User: The target is the MSP domain of mouse motile sperm domain-containing protein 1, and the binder is an antibody Fv.

Target: PVFVFPTELIFYADDQSTHKQVLTLYNPYEFALKFKVLCTTPNKYVVVDAAGAVKPQCCVDIVIRHRDVRSCHYGVIDKFRLQVSEQSQRKALGRKEVIATLLPSAKEQQKEEEEKRIKEHLTESVFF

Starting design: VH: EVTLKESGPALVKPTQTLTLTCTFSGFSLDDDDIAVGWIRQPPGKALEWLANIYWEDFKLYNPSLKNRLTISKDTSKNQVVLTMTNMDPVDTATYYCARNYDEYFDVWGQGTMVTVSS VL: DIQMTQSPSSLSASVGDRVTITCLASEDISGWLAWYQQKPGKAPKLLIYAADNLESGVPSRFSGSGSGTDYTLTISSLQPEDFATYYCQQSYSGHYTFGGGTKVEIK

A model of the two together, with the target as the first chain:
């Protein structure tokens, strides 16, 4: 099995703090792993590092930066595929897909969620 | 022995859609490290990668051509199919399919020449 | 989009010469580079994968080296069957680009 977290990345056009996100790959084995990151839309993202190794029982962080936040990309689902194999072998041990989506506004998303929670609180108060 | 063979029309008119079939033997698309890819070469010019397809239907496309390309597979027939829309004379090239192993093209088909002219 | 600049575009050499071909990537590709040989009318043949690993069945006179953005294919003693066009190819993040090719001709 491949241990990577998270498996979904959401980038917001209006929140530059979301334009850099981190995947963590964990190696639970007693042997070194090698990994490779494939991306369906390489022009939209920079992956650092897109390939590398993980020492036994260690983690590595893989940085994904969104560099093309134009509105034509809103709502489009992009994919990364992590392939993991034993470092001395060409045979893969497994794979994991991570989905990535660009949305226009974190503020509007947060506002909608807050309004939903407030509405639910008001409903509960009325029934008491 | 691993082999791949391209088939499809030798002549296509401008604006038509090209459909190419790659028939392979000696391996299966059932390993995470294995894909079948398409590469083209205009006469006298460099190689240009078009698309890859992996065993679980994960697909990669050349970004400059993505809107024109569709890659699919039929594992029951050991076939991969490439469709390229809106053909233009500049798309005249030899089209190769090739096995991609660990992200390198280790076995190639013989290629098929496709001419786009009115 | 990672651009691969290959040099020289052509060269003339004699049997027994040491030949060096270079490939420059527009971004760090961390050794995800292959070298292919192509003879006229034939499909390309993989020579070197992962920058410096010799593909099975390829003569030991071929070698690859380099890191980061700079990569080199070396033929230590050119043989008659080595007159061909050579291409580099990056595969760093699954988006492949090829160099423009280097034609090696007999002097």
């Amino acid at each position: 099995p491949v241990f990577v977290f998270p498996t979904e990345l959401i980038f917001y056009a209006d929140d530059q703090s979301t334009h850099k996100q981190v995947l963590t790959l964990y190696n639970p084995y007693e042997f070194a792993l090698k990994f490779k990151v494939l991306c369906t839309t390489p022009n939209k993202y920079v992956v650092v590092d897109a390939a590398g190794a993980v020492k036994p029982q260690c983690c590595v962080d893989i940085v994904i930066r969104h560099r093309d936040v134009r509105s034509c990309h809103y709502g489009v689902i992009d994919k990364f595929r992590l392939q993991v194999s034993e470092q001395s072998q060409r045979k893969a041990l497994g794979r994991k897909e991570v989905i990535a989506t660009l949305l226009p506004s974190a503020k509007e998303q947060q506002k909608e969620e807050e309004e939903k929670r407030i509405k639910e609180h008001l409903t509960e108060s009325v029934f008491f | 022995e691993v082999t791949l063979k391209e088939s499809g029309p030798a002549l296509v008119k401008p604006t038509q859609t090209l459909t190419l079939t790659c028939t392979f033997s000696g391996f299966s698309l059932d390993d995470d490290d294995i894909a079948v890819g398409w590469i083209r070469q205009p006469p006298g010019k460099a190689l240009e990668w078009l698309a890859n397809i992996y065993w679980e239907d994960f697909k990669l496309y050349n970004p400059s051509l993505k809107n024109r390309l569709t890659i699919s597979k039929d594992t029951s027939k050991n076939q991969v199919v490439l469709t390229m829309t809106n053909m233009d004379p500049v798309d005249t090239a030899t089209y190769y399919c090739a096995r991609n192993y660990d992200e390198y093209f280790d076995v190639w088909g013989q290629g098929t020449m496709v001419t786009v002219s009115s | 989009d990672i651009q691969m600049t290959q040099s020289p575009s052509s060269l003339s050499a004699s049997v027994g010469d040491r030949v060096t071909i270079t490939c420059l990537a527009s971004e760090d590709i961390s050794g995800w580079l292959a070298w292919y040989q192509q003879k006229p009318g034939k499909a390309p043949k993989l020579l070197i994968y992962a920058a410096d690993n010799l593909e099975s069945g390829v003569p030991s006179r071929f070698s690859g080296s380099g890191s980061g953005t700079d990569y080199t294919l070396t033929i230590s003693s050119l043989q008659p069957e080595d007159f061909a066009t050579y291409y580099c190819q990056q595969s760093y993040s699954g988006h492949y680009t090829f160099g423009g090719g280097t034609k090696v001709e007999i002097k």

How does this design sit on the target?

Reply: It covers a largely basic surface around target L38. Numbering is sequential along each chain; binder residues carry VH or VL, and all others are the target's.

VH Y54 and VH F58 lie against L38 and R81, while VH E56 and VH D102 form salt bridges with R95 and K34, respectively. VH Y101 and VL Y49 meet R90, VL W32 rests on K36 and A51, and VL H95 sits against P42. All structures and binding effects here are computed estimates, untested by experiment.

User: What does VL E27Y do?

Reply: The predicted effect is neutral, so the starting design remains the incumbent, the best so far. The glutamate in CDR-L1 has no stable partner, and the tyrosine only grazes D49, probably burying little of its ring. Elsewhere, VH D102 loses its salt bridge with K34.

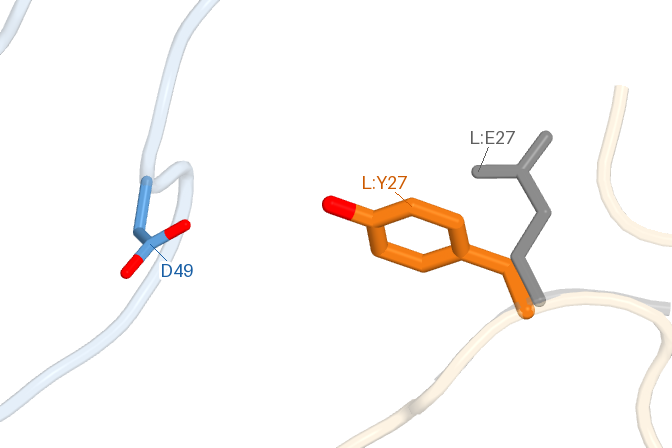
VL E27Y near target D49, with the old binder overlaid on the new pose, the old side chain gray, the new one orange and target residues blue. Only one of the repeated predictions is pictured each time, with dashes for its possible hydrogen bonds; some don't hold up in repeat predictions, and the text doesn't count them.

User: And VH Y101Q?

Reply: This mutant is a poorer predicted binder than the incumbent. The CDR-H3 tyrosine lies against R90, whereas the glutamine version cannot be placed reliably. A broad aromatic face may suit arginine better than a flexible amide does.

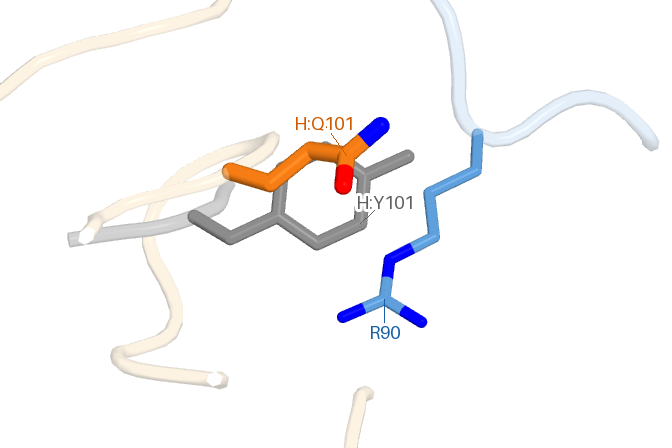
VH Y101Q, shown with target R90.

User: What happens with VL H95V?

Reply: Computed binding goes down. Valine in CDR-L3 rests on P42 just as histidine does, and new hydrogen bonds link VH D33 to the K91 backbone and the VH Y101 backbone to R90. These contacts do not explain the decline.

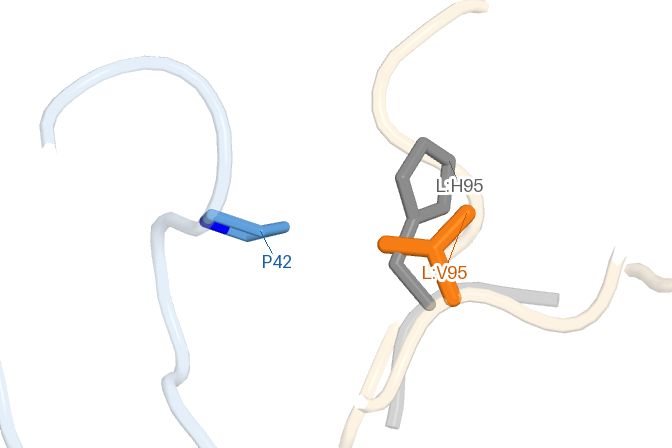
VL H95V, shown with target P42.

User: How about VH D32S, VH K59I and VH L60I together?

Reply: The mutant scores below the incumbent. In CDR-H1, VH S32 stays against R95 and hydrogen-bonds to it, but lacks the aspartate's backbone bond to R81. In CDR-H2, VH I59 skims T40 as the lysine does, and the isoleucine at VH 60 contacts L38 in place of T40.

VH F58 gains contact with F80 and VH Y101 with K91, while VL Y92 loses its hydrogen bond to the A50 backbone. Removing an acid near basic residues might cost something, but no change is isolated.

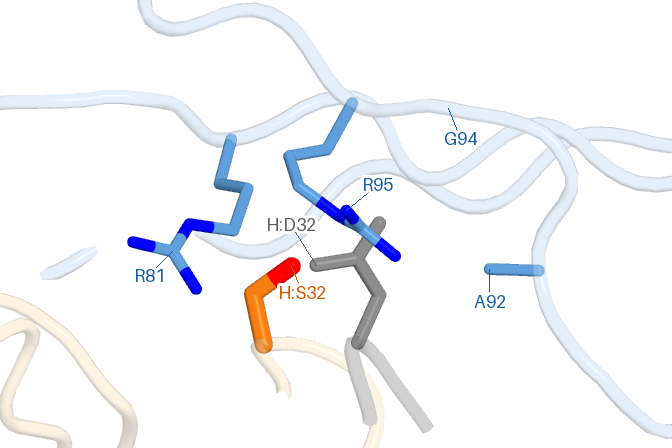
VH D32S among target R81, A92, G94 and R95.

User: What about VH F58L with VL G31K and VL H95F?

Reply: Computed binding goes down sharply. In the incumbent, VH F58 spans L38, T40 and R81, VL H95 meets P42, and VL G31 in CDR-L1 has no lasting contact. The mutant's placement is uncertain, so lost aromatic coverage and added positive charge are only possible causes.

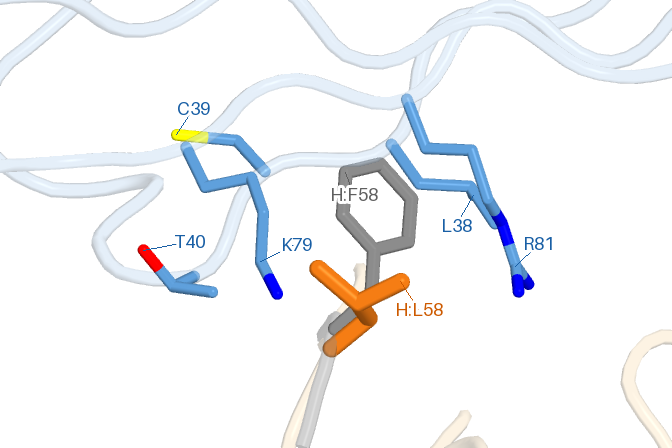
VH F58L with target L38, T40 and R81, the old binder overlaid on the new pose.

User: How does VH Y54L fare?

Reply: It scores about level with the incumbent and is not kept. The CDR-H2 tyrosine touches L38 and R81; leucine retains only L38, and the binder shifts. VH D33 trades its A92 contacts for a K91 salt bridge, VH F58 picks up C39 and F80, and VH Y101 leaves R90. The gains and losses may cancel.

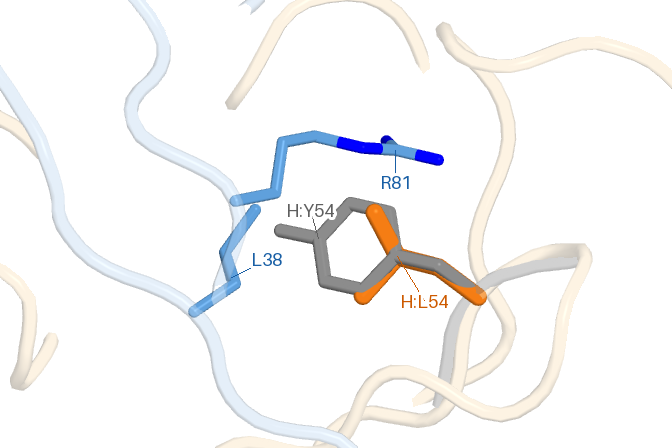
VH Y54L with target L38 and R81, the old binder overlaid on the new pose.

User: And VL H95F alone?

Reply: The predicted effect is negative. Histidine sits against P42, but phenylalanine gives no dependable pose to inspect. The drop is smaller than with VH F58L and VL G31K added, suggesting that one or both also hurt in that combination.

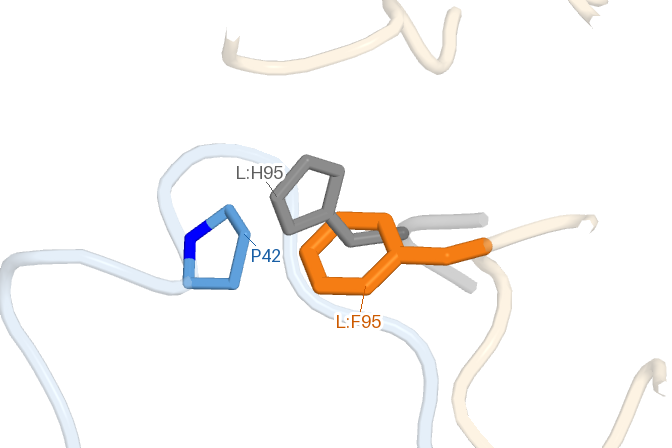
VL H95F, shown with target P42.

User: What does VL S91Q do?

Reply: The modelled interface deteriorates. This CDR-L3 serine bonds to K36 through its backbone, while glutamine finds no consistent partner. VH D102 gains a salt bridge and a backbone bond to K36, and R90 gains a bond from the VH Y101 backbone but loses VL Y49. The longer side chain may disturb the loop's fit.

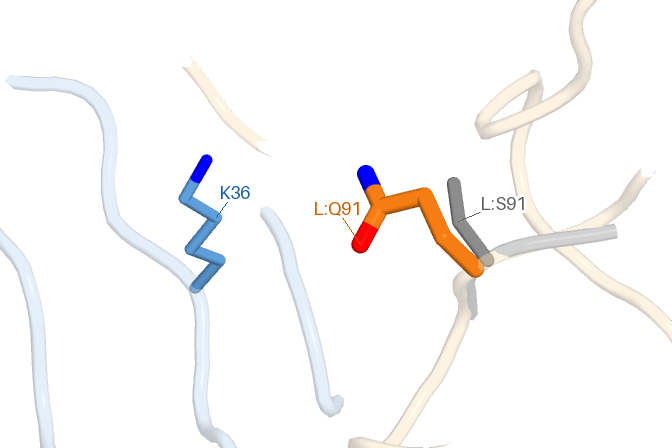
VL S91Q, shown with target K36.

User: What about VH F58L, VL H95K and VL Y96L together?

Reply: This mutant is a poorer predicted binder. It replaces the ring covering L38, T40 and R81, the histidine on P42, and a CDR-L3 tyrosine with no regular target contact. Its pose is too uncertain to show new contacts, and the blame cannot be divided.

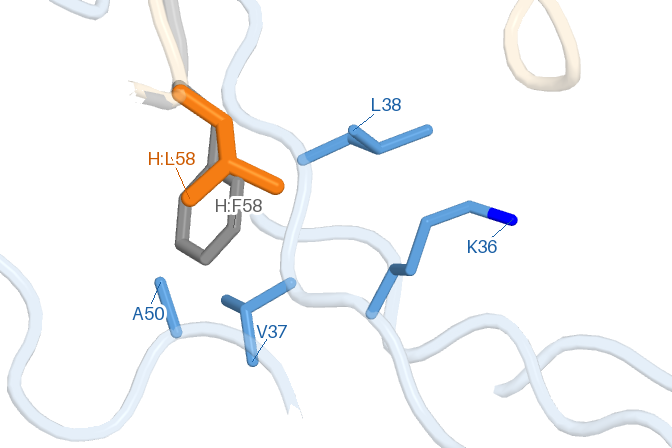
VH F58L with target K36, V37, L38 and A50, the old binder overlaid on the new pose.

User: And VH E56D with VL S91A and VL H95P?

Reply: Computed binding goes up greatly, and this mutant becomes the incumbent. The shorter CDR-H2 acid leaves R95 for a salt bridge with R81, despite sitting near the like charge of E97. VL A91 keeps the backbone bond to K36, which needs no serine hydroxyl, and VL P95 only brushes P42.

VH D32 and VH D33 both gain salt bridges with K91, while packing is lost between VH D33 and A92 and between VH E103 and K36. Better charge pairing and a stiffer CDR-L3 are plausible reasons, but no single change can take the credit.

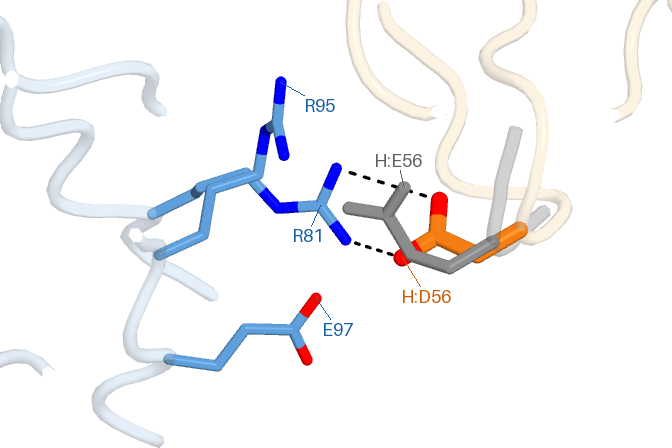
VH E56D among target R81, R95 and E97.

User: From that incumbent, what does VL P95L do?

Reply: The mutant scores below it, so proline stays. Leucine makes fuller contact with P42, and VH E103 regains K36 and hydrogen-bonds to Q83. However, VH Y54 comes off L38 and VH L60 off T40. Loop shape may matter more here than covering P42.

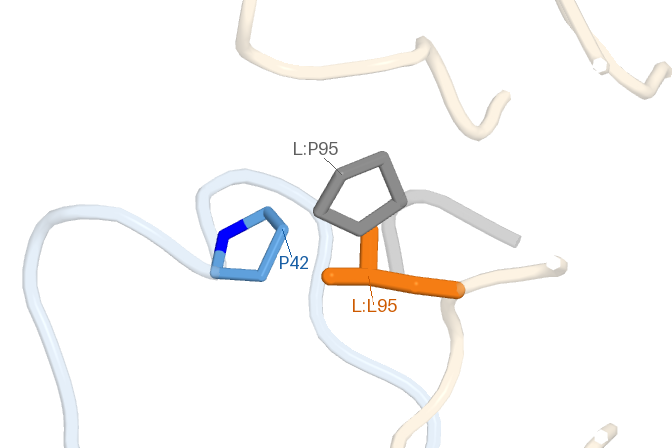
VL P95L, shown with target P42.

User: How about VL Y96S?

Reply: The modelled interface improves, and the change is carried forward. In the incumbent, the tyrosine makes only glancing contact with K36 and L38; serine makes none that persists. Removing bulk may ease the fit, though the contacts show no clear cause.

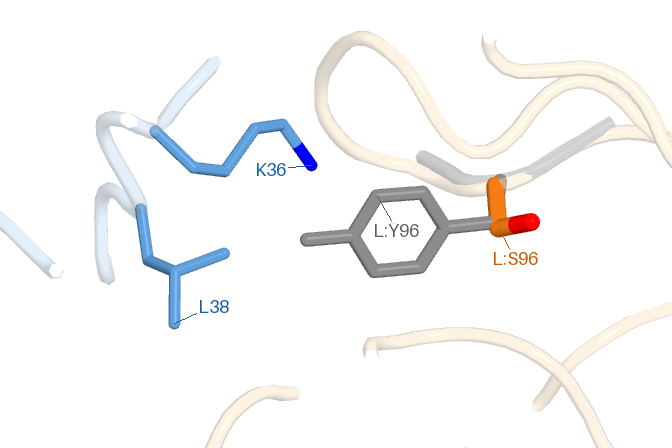
VL Y96S, shown with target K36 and L38.

User: What happens with VL W32P?

Reply: It scores slightly above the incumbent and replaces it. The CDR-L1 tryptophan rests on K36 and A51, whereas proline just reaches A51. Elsewhere, VL E55 gains a salt bridge with R90, which may narrowly outweigh the lost packing.

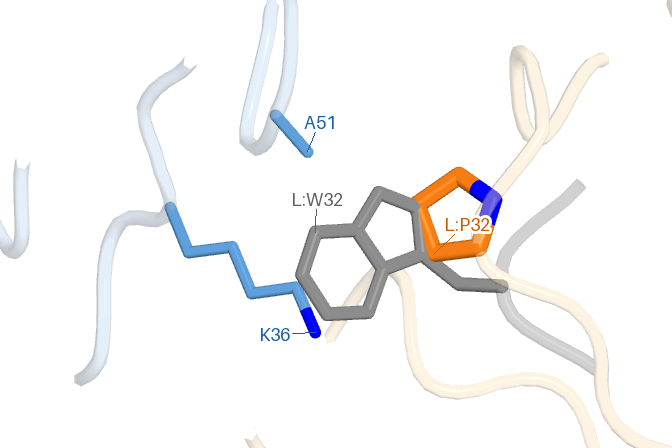
VL W32P, shown with target K36 and A51.

User: And VH D56R?

Reply: The predicted effect is strongly negative, so aspartate stays. Arginine pairs with E97 but puts a positive charge beside R81, the aspartate's partner. The binder moves: VH D32 gives up K91 and R95 to pair with R81, and VH F58 meets C39. Complementing R81 and its basic neighbours appears to matter more than satisfying E97.

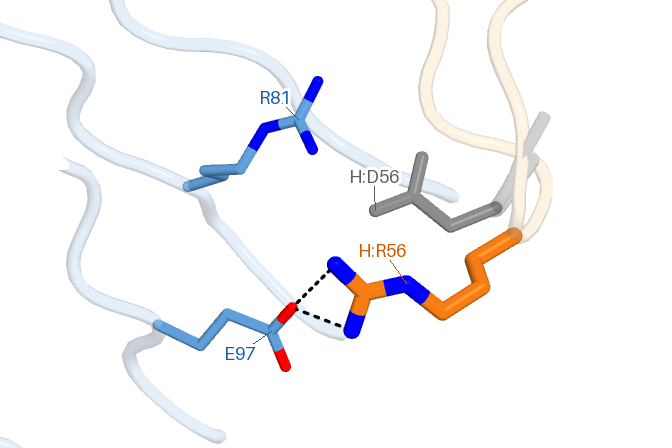
VH D56R with target R81 and E97, the old binder overlaid on the new pose.

User: Which design comes out best overall?

Reply: The one carrying VH E56D, VL W32P, VL S91A, VL H95P and VL Y96S. It is a far better predicted binder than the start, with a confidently modelled interface.

Final design: VH: EVTLKESGPALVKPTQTLTLTCTFSGFSLDDDDIAVGWIRQPPGKALEWLANIYWDDFKLYNPSLKNRLTISKDTSKNQVVLTMTNMDPVDTATYYCARNYDEYFDVWGQGTMVTVSS VL: DIQMTQSPSSLSASVGDRVTITCLASEDISGPLAWYQQKPGKAPKLLIYAADNLESGVPSRFSGSGSGTDYTLTISSLQPEDFATYYCQQAYSGPSTFGGGTKVEIK

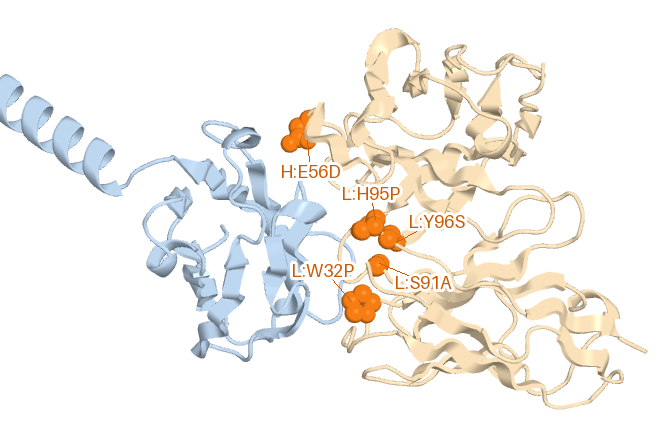
The whole final complex, with the target pale blue, the binder pale orange and side chains that differ from the start as orange spheres.

User: What does this target want from a binder?

Reply: The predictions favor acids facing its basic residues: VH D32 and VH D33 at K91 and R95, VH D56 at R81, VH D102 at K34 and R90, and VL E55 at R90. They also favor hydrophobic cover over L38 and T40, supplied by VH F58 and VH L60, with VH 54 tolerating tyrosine or leucine against L38. Aromatic rings complete the modelled interface, with VH Y101 and VL Y49 on R90, VH W55 on R95 and VL Y92 on A50 and A51, though only VH Y101 is probed directly.

In CDR-L3, they favor small residues at VL 91 and VL 96 and proline at VL 95; proline at VL 32 adds only a little. They argue against arginine at VH 56, glutamine at VH 101 or VL 91, and valine, leucine or phenylalanine at VL 95.